# Fitting a minibinder to a mixed surface on a DUF7848 protein

How does a binder cover oily side chains when charged ones sit right beside them? That was the problem posed by this site on a DUF7848 domain-containing protein from Streptomyces. A target helix mixed methionine, leucine and glycine with aspartate and arginine, and was bordered by a loop and strands. Burying nonpolar surface is generally favorable, while burying a charge without a partner is costly.

Target sequence: MTRSAMRFTRWKITSVKVPGNPLVTHELHCAACTKSSGPCAEIGTALDWAMRHSGANPDHTGYREIAHRHWKTSPEGPITP

Starting minibinder, 83 residues: GLKDKMSKKEMQEIAEEAANKMAKKVKKMGGMSAKEVMKNGAIAAEMYKEFKKVLKKHGFKISRDALTAFLLFRKLFRKLLAS

Backbone model:
Amino acid sequence: MTRSAMRFTRWKITSVKVPGNPLVTHELHCAACTKSSGPCAEIGTALDWAMRHSGANPDHTGYREIAHRHWKTSPEGPITP
Amino acid sequence: GLKDKMSKKEMQEIAEEAANKMAKKVKKMGGMSAKEVMKNGAIAAEMYKEFKKVLKKHGFKISRDALTAFLLFRKLFRKLLAS
């Protein structure tokens, strides 16, 4: 049935630094309410917020971590040896 | 510099030290139930301040492991108030 080889483009994905932004930002979001640390350049800043938040809200002990990174795709060429 | 990884034993030791120090501070104040203590904003601020002191004393920075130790500290502190 199929008799011709298909040509496929090789793609790559690379992490990119956006000017004026850190390479990665971190956020911690409380699982019990709508509050979050907001984006932080360092995980320690987000963790500091979470500890303060749990201190002020003793029953808020669960957190969701989100990391934001920028990626770019680009073609490399056909997939052939 | 400061370390970010903590063993389970180190987490326990730091949490216990911080909890004992805070329990002494609060018991000197008097006049509050354990429930009132745990909901007091000024005490919550002092708890975090004390925890950071103990963490730094032992050579650790704020990390994911430190968050775990902090939550353990709060649990132990509550138990000490109830006893």

Nothing here was measured: the structures were predicted, and each rise or fall in binding reflects how a model rated that variant's interface. Every mutant carried one change to the binder and was compared with the baseline, the best design up to that point.

## Binder helices 3 and 4 against the target

Y48→A, in the binder's helix 3, scored below the baseline. The tyrosine had lain across the target's D48, M51 and R52 and hydrogen-bonded to D48. With alanine, the model could not place the binder reliably. A methyl group can replace neither the ring nor the hydroxyl, so this mutant could not show which was missed.

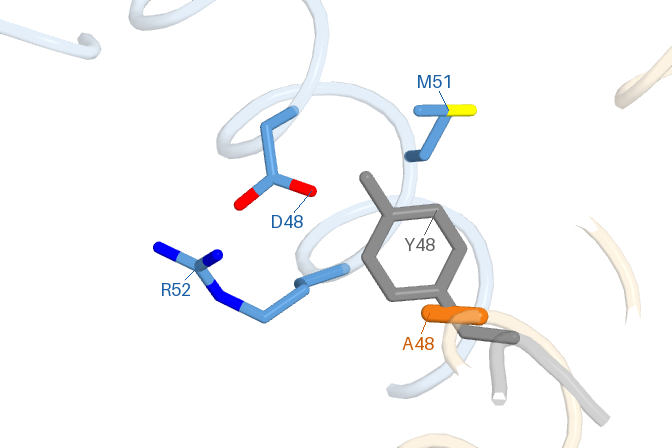
Y48→A beside target D48, M51 and R52, with the old side chain in gray, the new one in orange and target residues in blue. These views use one predicted model apiece and draw its polar contacts as dashes; the text goes by what most predictions agree on, which may be fewer bonds.

With R64→M, in helix 4, computed binding went down. The arginine had rested against the target's I43, L47 and E65, forming a salt bridge with the glutamate. Methionine kept a long, flexible chain but offered no good partner for that charge, a plausible reason why no dependable pose emerged.

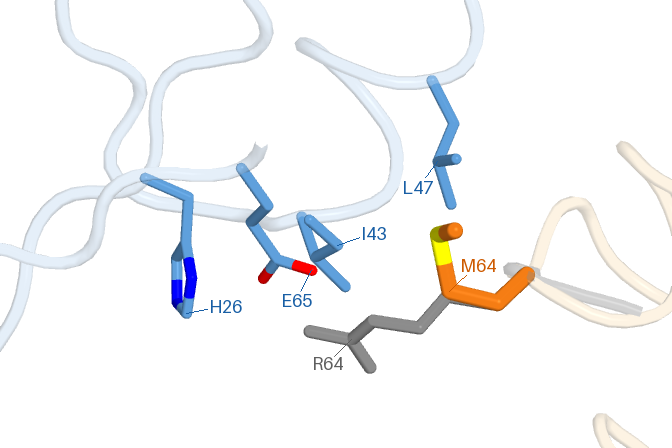
R64→M, laid onto the earlier design's pose, with target H26, I43, L47 and E65.

L71→R, further along helix 4, underperformed in silico. The leucine had touched T61 in the target's loop, whereas the arginine mutant's placement was uncertain. A longer, charged side chain may have been hard to accommodate where a compact nonpolar one had sat.

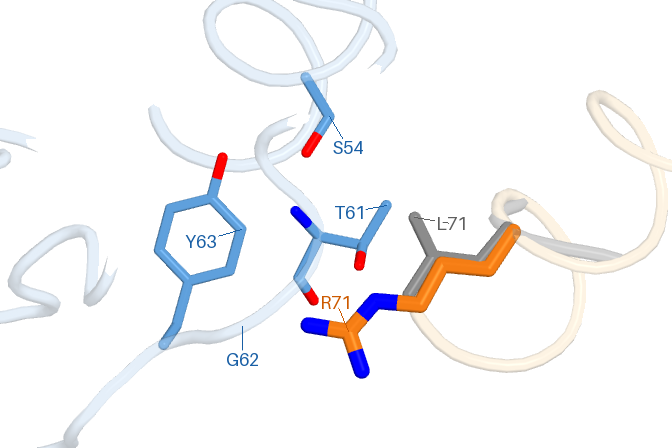
L71→R, overlaid on the earlier design's pose, with target S54, T61, G62 and Y63.

## The binder's cover over target M51

F70→G lowered computed binding. The helix 4 phenylalanine had leaned on the target's M51, and without it the prediction gave no trustworthy arrangement. Glycine removed the whole side chain and also tends to destabilize helices, so either effect could have contributed.

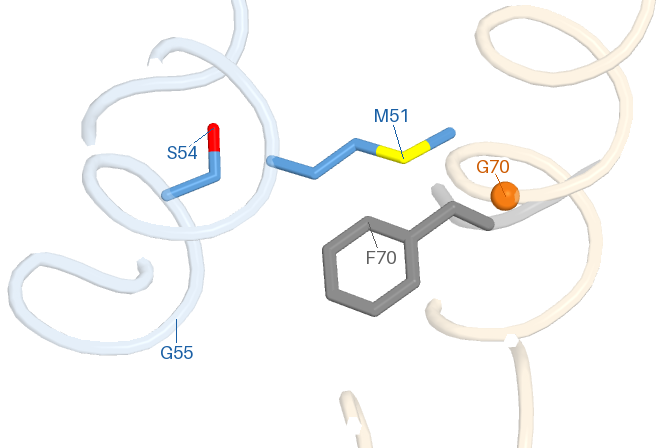
F70→G near target M51, S54 and G55.

F70→I also scored below the baseline, and again the docking was unresolved. Isoleucine is hydrophobic, but it is shorter than phenylalanine and branches close to the backbone. That suggested the contact with target M51 depended on the reach or flat face of the ring.

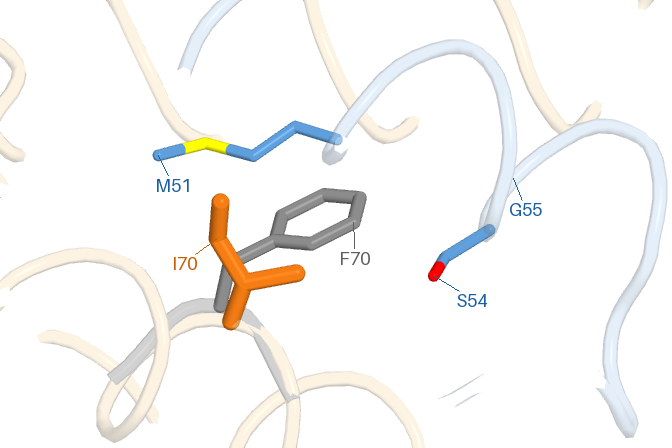
F70→I, superimposed on the earlier design's pose, with target M51, S54 and G55.

Computed binding fell with L67→N. This leucine, one helical turn from binder F70, had nestled against the target's L47 and M51; the mutant had no well-defined pose. Asparagine is similar in size but polar, and those oily neighbors probably gave its amide little in exchange for lost water.

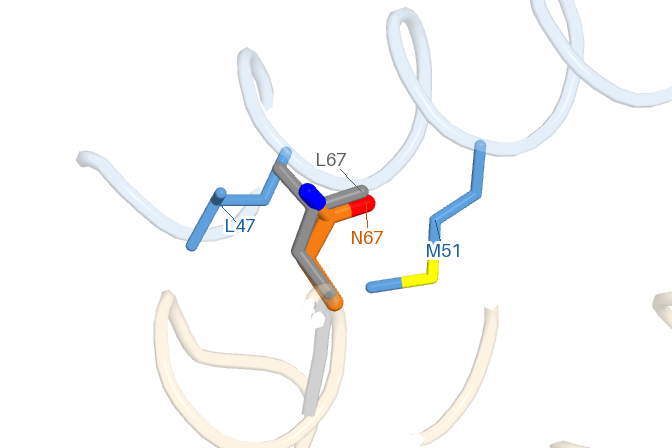
L67→N, placed on the earlier design's pose, with target L47 and M51.

L67→F scored about level with the baseline. The ring kept leucine's contacts with target L47 and M51 and extended to A50 and the strand residue Y63. There was evidently room for a larger hydrophobe, but touching more of the target brought no predicted benefit. Leucine stayed, and the starting design remained the baseline.

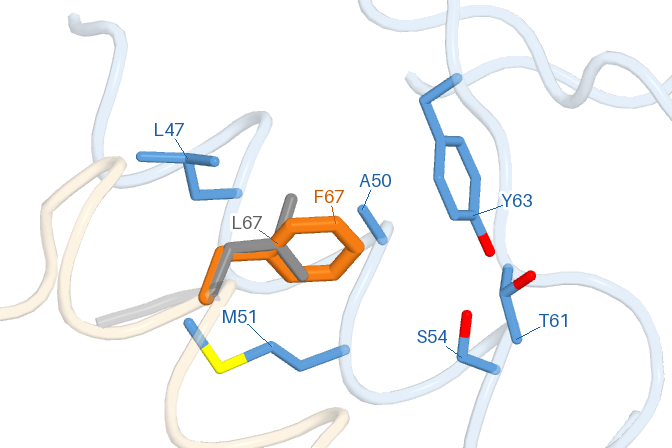
L67→F among target L47, A50, M51, S54, T61 and Y63.

## Around target D48 and R52

I62→T, in the binder loop before helix 4, outperformed the baseline in silico. Isoleucine had touched target L47; the smaller, more polar threonine touched G44 as well. Elsewhere, binder Y48 gained a hydrogen bond to target R52, while binder K52 lost its unfavorable closeness to that arginine and formed a salt bridge with target D48. The gain may have come from this better arrangement of charges as much as from the threonine's own contacts. T62 was carried forward.

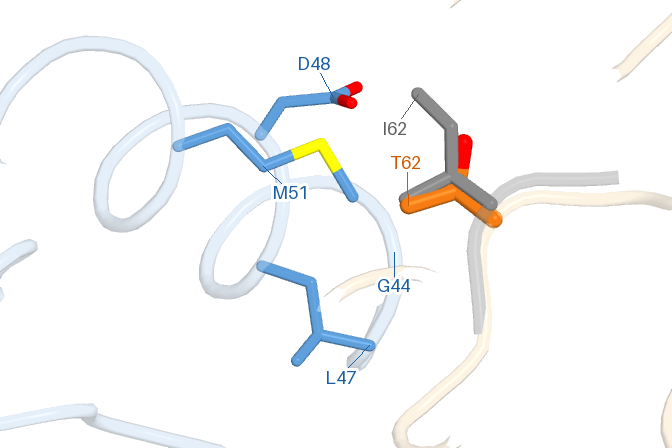
I62→T beside target G44, L47, D48 and M51.

Y48→F sent computed binding up. Removing the hydroxyl ended the hydrogen bonds to target D48 and R52, but the ring still lay against both residues and M51. Given the earlier alanine result, the ring appeared to be the useful part. A hydroxyl must shed water to enter an interface, and its new bonds may not have repaid that cost. F48 joined T62 in the baseline.

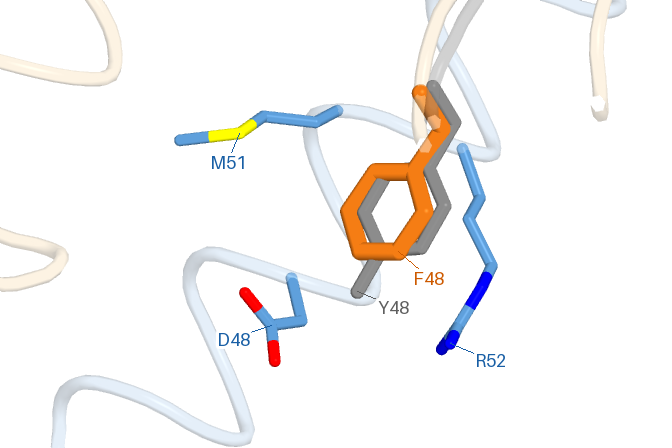
Y48→F against target D48, M51 and R52.

## The end of the target helix, and a site away from it

R74→Y, in helix 4, scored below the baseline. The arginine had contacted the target's S54 and P58 and hydrogen-bonded to their backbones. Tyrosine retained only the contact with P58. Its rigid ring seemed a poor fit where the target helix gave way to a loop, surrendering interactions without establishing replacements.

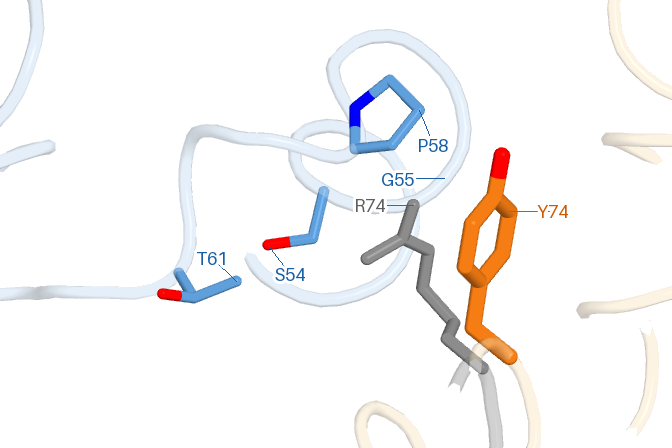
R74→Y near target S54, G55, P58 and T61.

A23→V, in the binder's helix 1, left computed binding essentially unchanged. Neither alanine nor valine made a consistent contact with the target, so the added bulk had no direct way to help. The change was not kept.

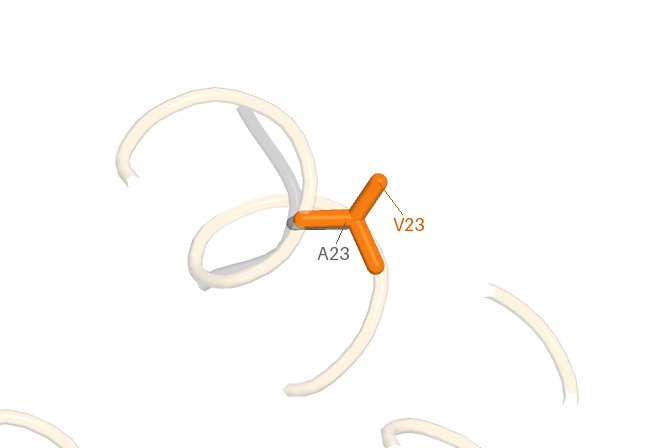
A23→V, with no target residue near enough to be drawn.

## The aromatic rings flanking target M51

F70→T scored far below the baseline. Phenylalanine's contact with target M51 gave way to a complex that the model could not settle. Threonine is short, branched and partly polar. Together with glycine and isoleucine, it pointed to a need for a large side chain here, probably an aromatic one.

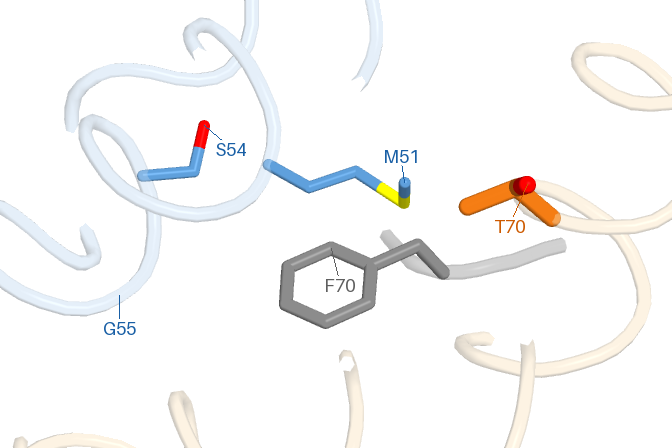
F70→T beside target M51, S54 and G55.

With F48→L, computed binding dropped sharply. The phenylalanine had spanned target D48, M51 and R52, while the leucine mutant could not be positioned with any certainty. Aromatic faces can interact well with both methionine sulfur and arginine's positive charge. That would explain why tyrosine and phenylalanine served here better than alanine or leucine.

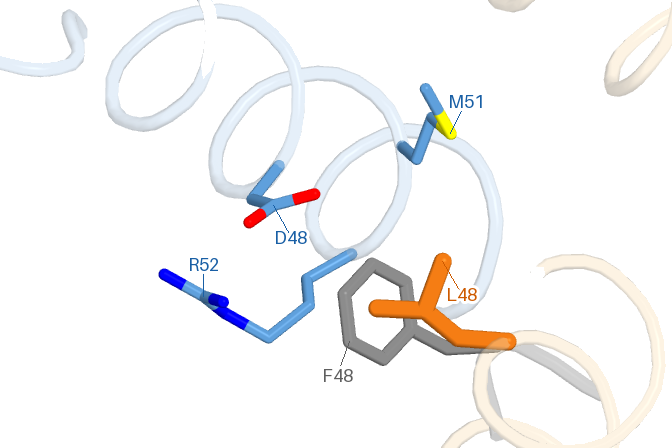
F48→L beside target D48, M51 and R52.

## Helix 4 along the target loop and strands

R78→W performed much like the baseline in silico. The arginine, near the end of helix 4, had only grazed the target's P58 and D59, and tryptophan found no lasting contact. Little was apparently lost or gained at this rim, and arginine was retained.

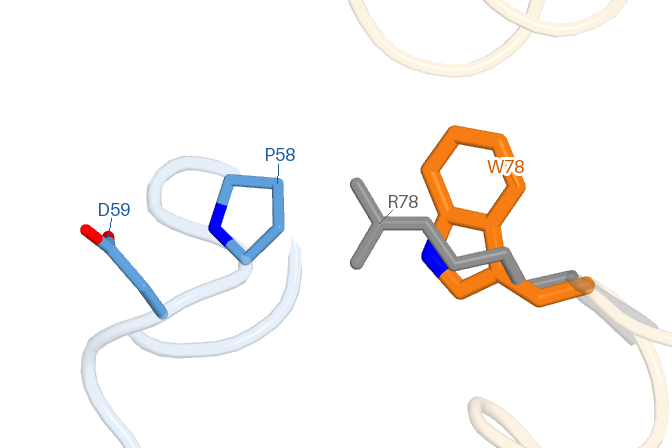
R78→W near target P58 and D59.

R74→L scored far above the baseline. Leucine gave up arginine's backbone hydrogen bonds and its contact with target P58, sitting instead against S54 and G55. New contacts appeared elsewhere: binder M38, in helix 2, and R78 met target P58, and binder M47, in helix 3, met target G55.

Glycine has no side chain, so a partner can approach closely there. A compact leucine plausibly used that opening and let the surrounding surfaces close, which neither arginine nor tyrosine had achieved. L74 entered the baseline alongside F48 and T62.

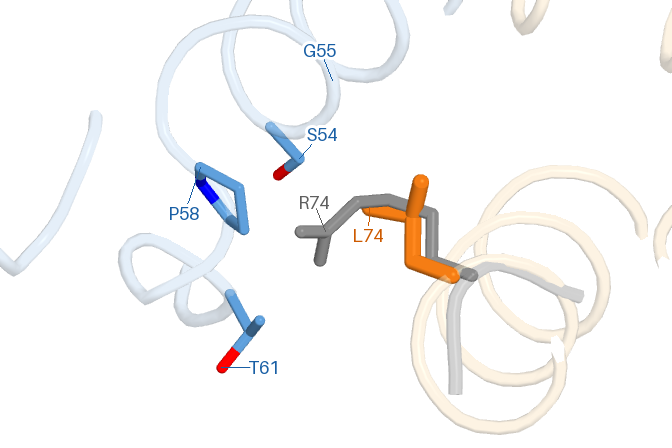
R74→L with target S54, G55, P58 and T61.

R78→Q made no real difference to computed binding. In the updated baseline, this arginine rested on target P58 and formed a salt bridge with D59. Glutamine merely brushed P58. The bridge therefore seemed to contribute little, as is common for charge pairs at the watery edge of an interface. The baseline kept arginine.

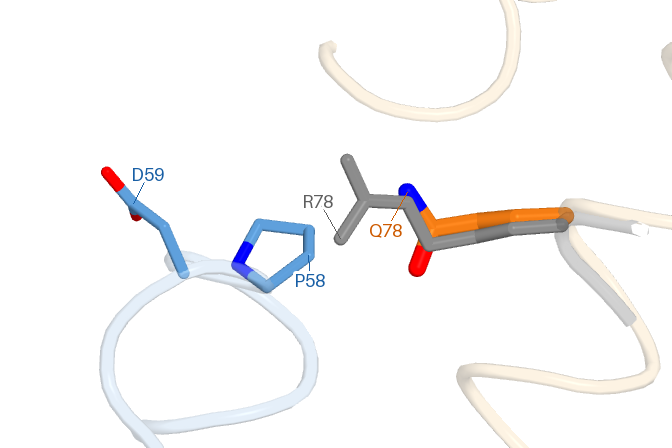
R78→Q near target P58 and D59.

R64→H scored on a par with the baseline and was not adopted. Histidine preserved the contact with target I43 and replaced the salt bridge to E65 with a hydrogen bond; binder T62 also gained a hydrogen bond to target D48. Set beside the methionine result, this suggested that a polar partner for E65 mattered more than a full positive charge, although those mutants came from different baselines.

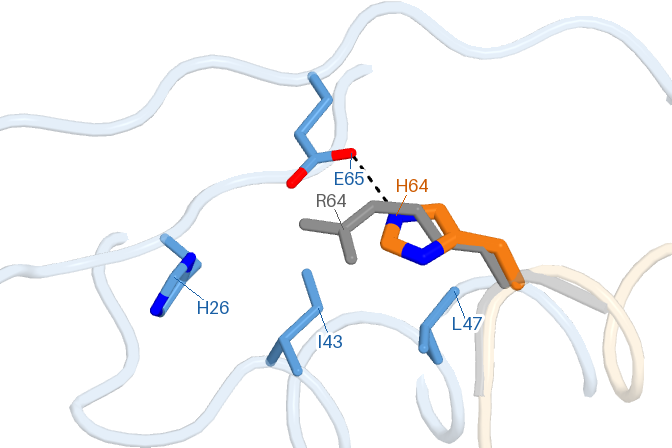
R64→H among target H26, I43, L47 and E65.

Computed binding held steady with R78→G. Both the contact with target P58 and the salt bridge to D59 disappeared, and glycine made no persistent contact of its own. Even removing the side chain was tolerated, strengthening the inference that this position carried little of the interface. The baseline was left as it was.

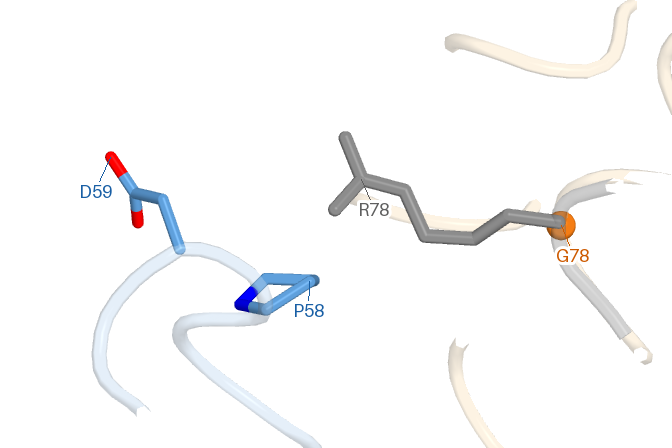
R78→G near target P58 and D59.

L71→Y underperformed by a wide margin in silico. Tyrosine still touched target T61, as leucine had, but binder L74 lost its contact with target G55. The larger ring may have propped helix 4 away from that close fit. Like arginine at this position, it was both bigger and more polar than leucine, so size and polarity could not be separated as causes.

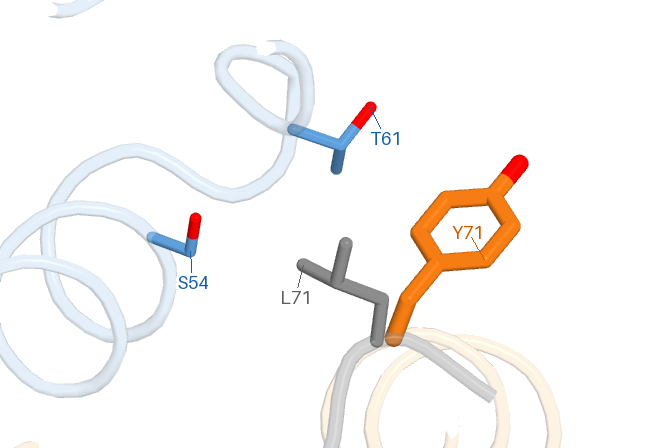
L71→Y beside target S54 and T61.

## What this surface wants from a binder

The best design combined I62→T, Y48→F and R74→L. It scored far above the starting design, and its interface was predicted with confidence.

Final sequence: GLKDKMSKKEMQEIAEEAANKMAKKVKKMGGMSAKEVMKNGAIAAEMFKEFKKVLKKHGFKTSRDALTAFLLFLKLFRKLLAS

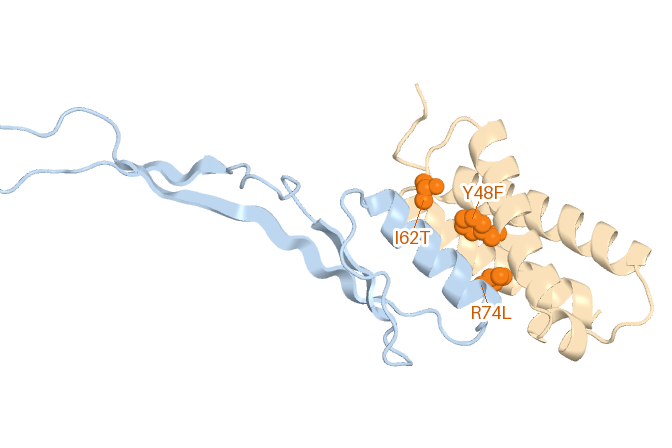
The whole final complex, with the target in pale blue, the binder in pale orange and side chains that differ from the start as orange spheres.

The predictions favored a nonpolar cover over target M51, made by binder F48, F51, L67 and F70. Position 48 needed an aromatic ring and did best without a hydroxyl. At position 70, every smaller replacement for phenylalanine lowered computed binding. Position 67 accepted leucine or phenylalanine, but polar asparagine was disfavored. Binder F51 was never varied, so its role was inferred from contact alone.

Toward the end of the target helix, the models preferred compact hydrophobes: binder L74 against target S54 and G55, and binder L71 against target T61. Arginine and tyrosine fared worse at both positions. Binder M38 and M47 added contacts nearby, though neither was tested individually.

Polar groups were favored in particular places. Binder position 64 did well with arginine or histidine facing target E65, and less well with methionine. Threonine was preferred to isoleucine at binder position 62, where it was accompanied by the pairing of binder K52 with target D48. Binder position 78 tolerated every replacement tried, as did position 23 its single one.

The predictions thus favored keeping the rings around target M51, avoiding bulky polar side chains at binder positions 71 and 74, and giving target E65 a polar partner. They gave little reason to preserve a hydrogen bond or an outlying salt bridge at the expense of a close nonpolar fit.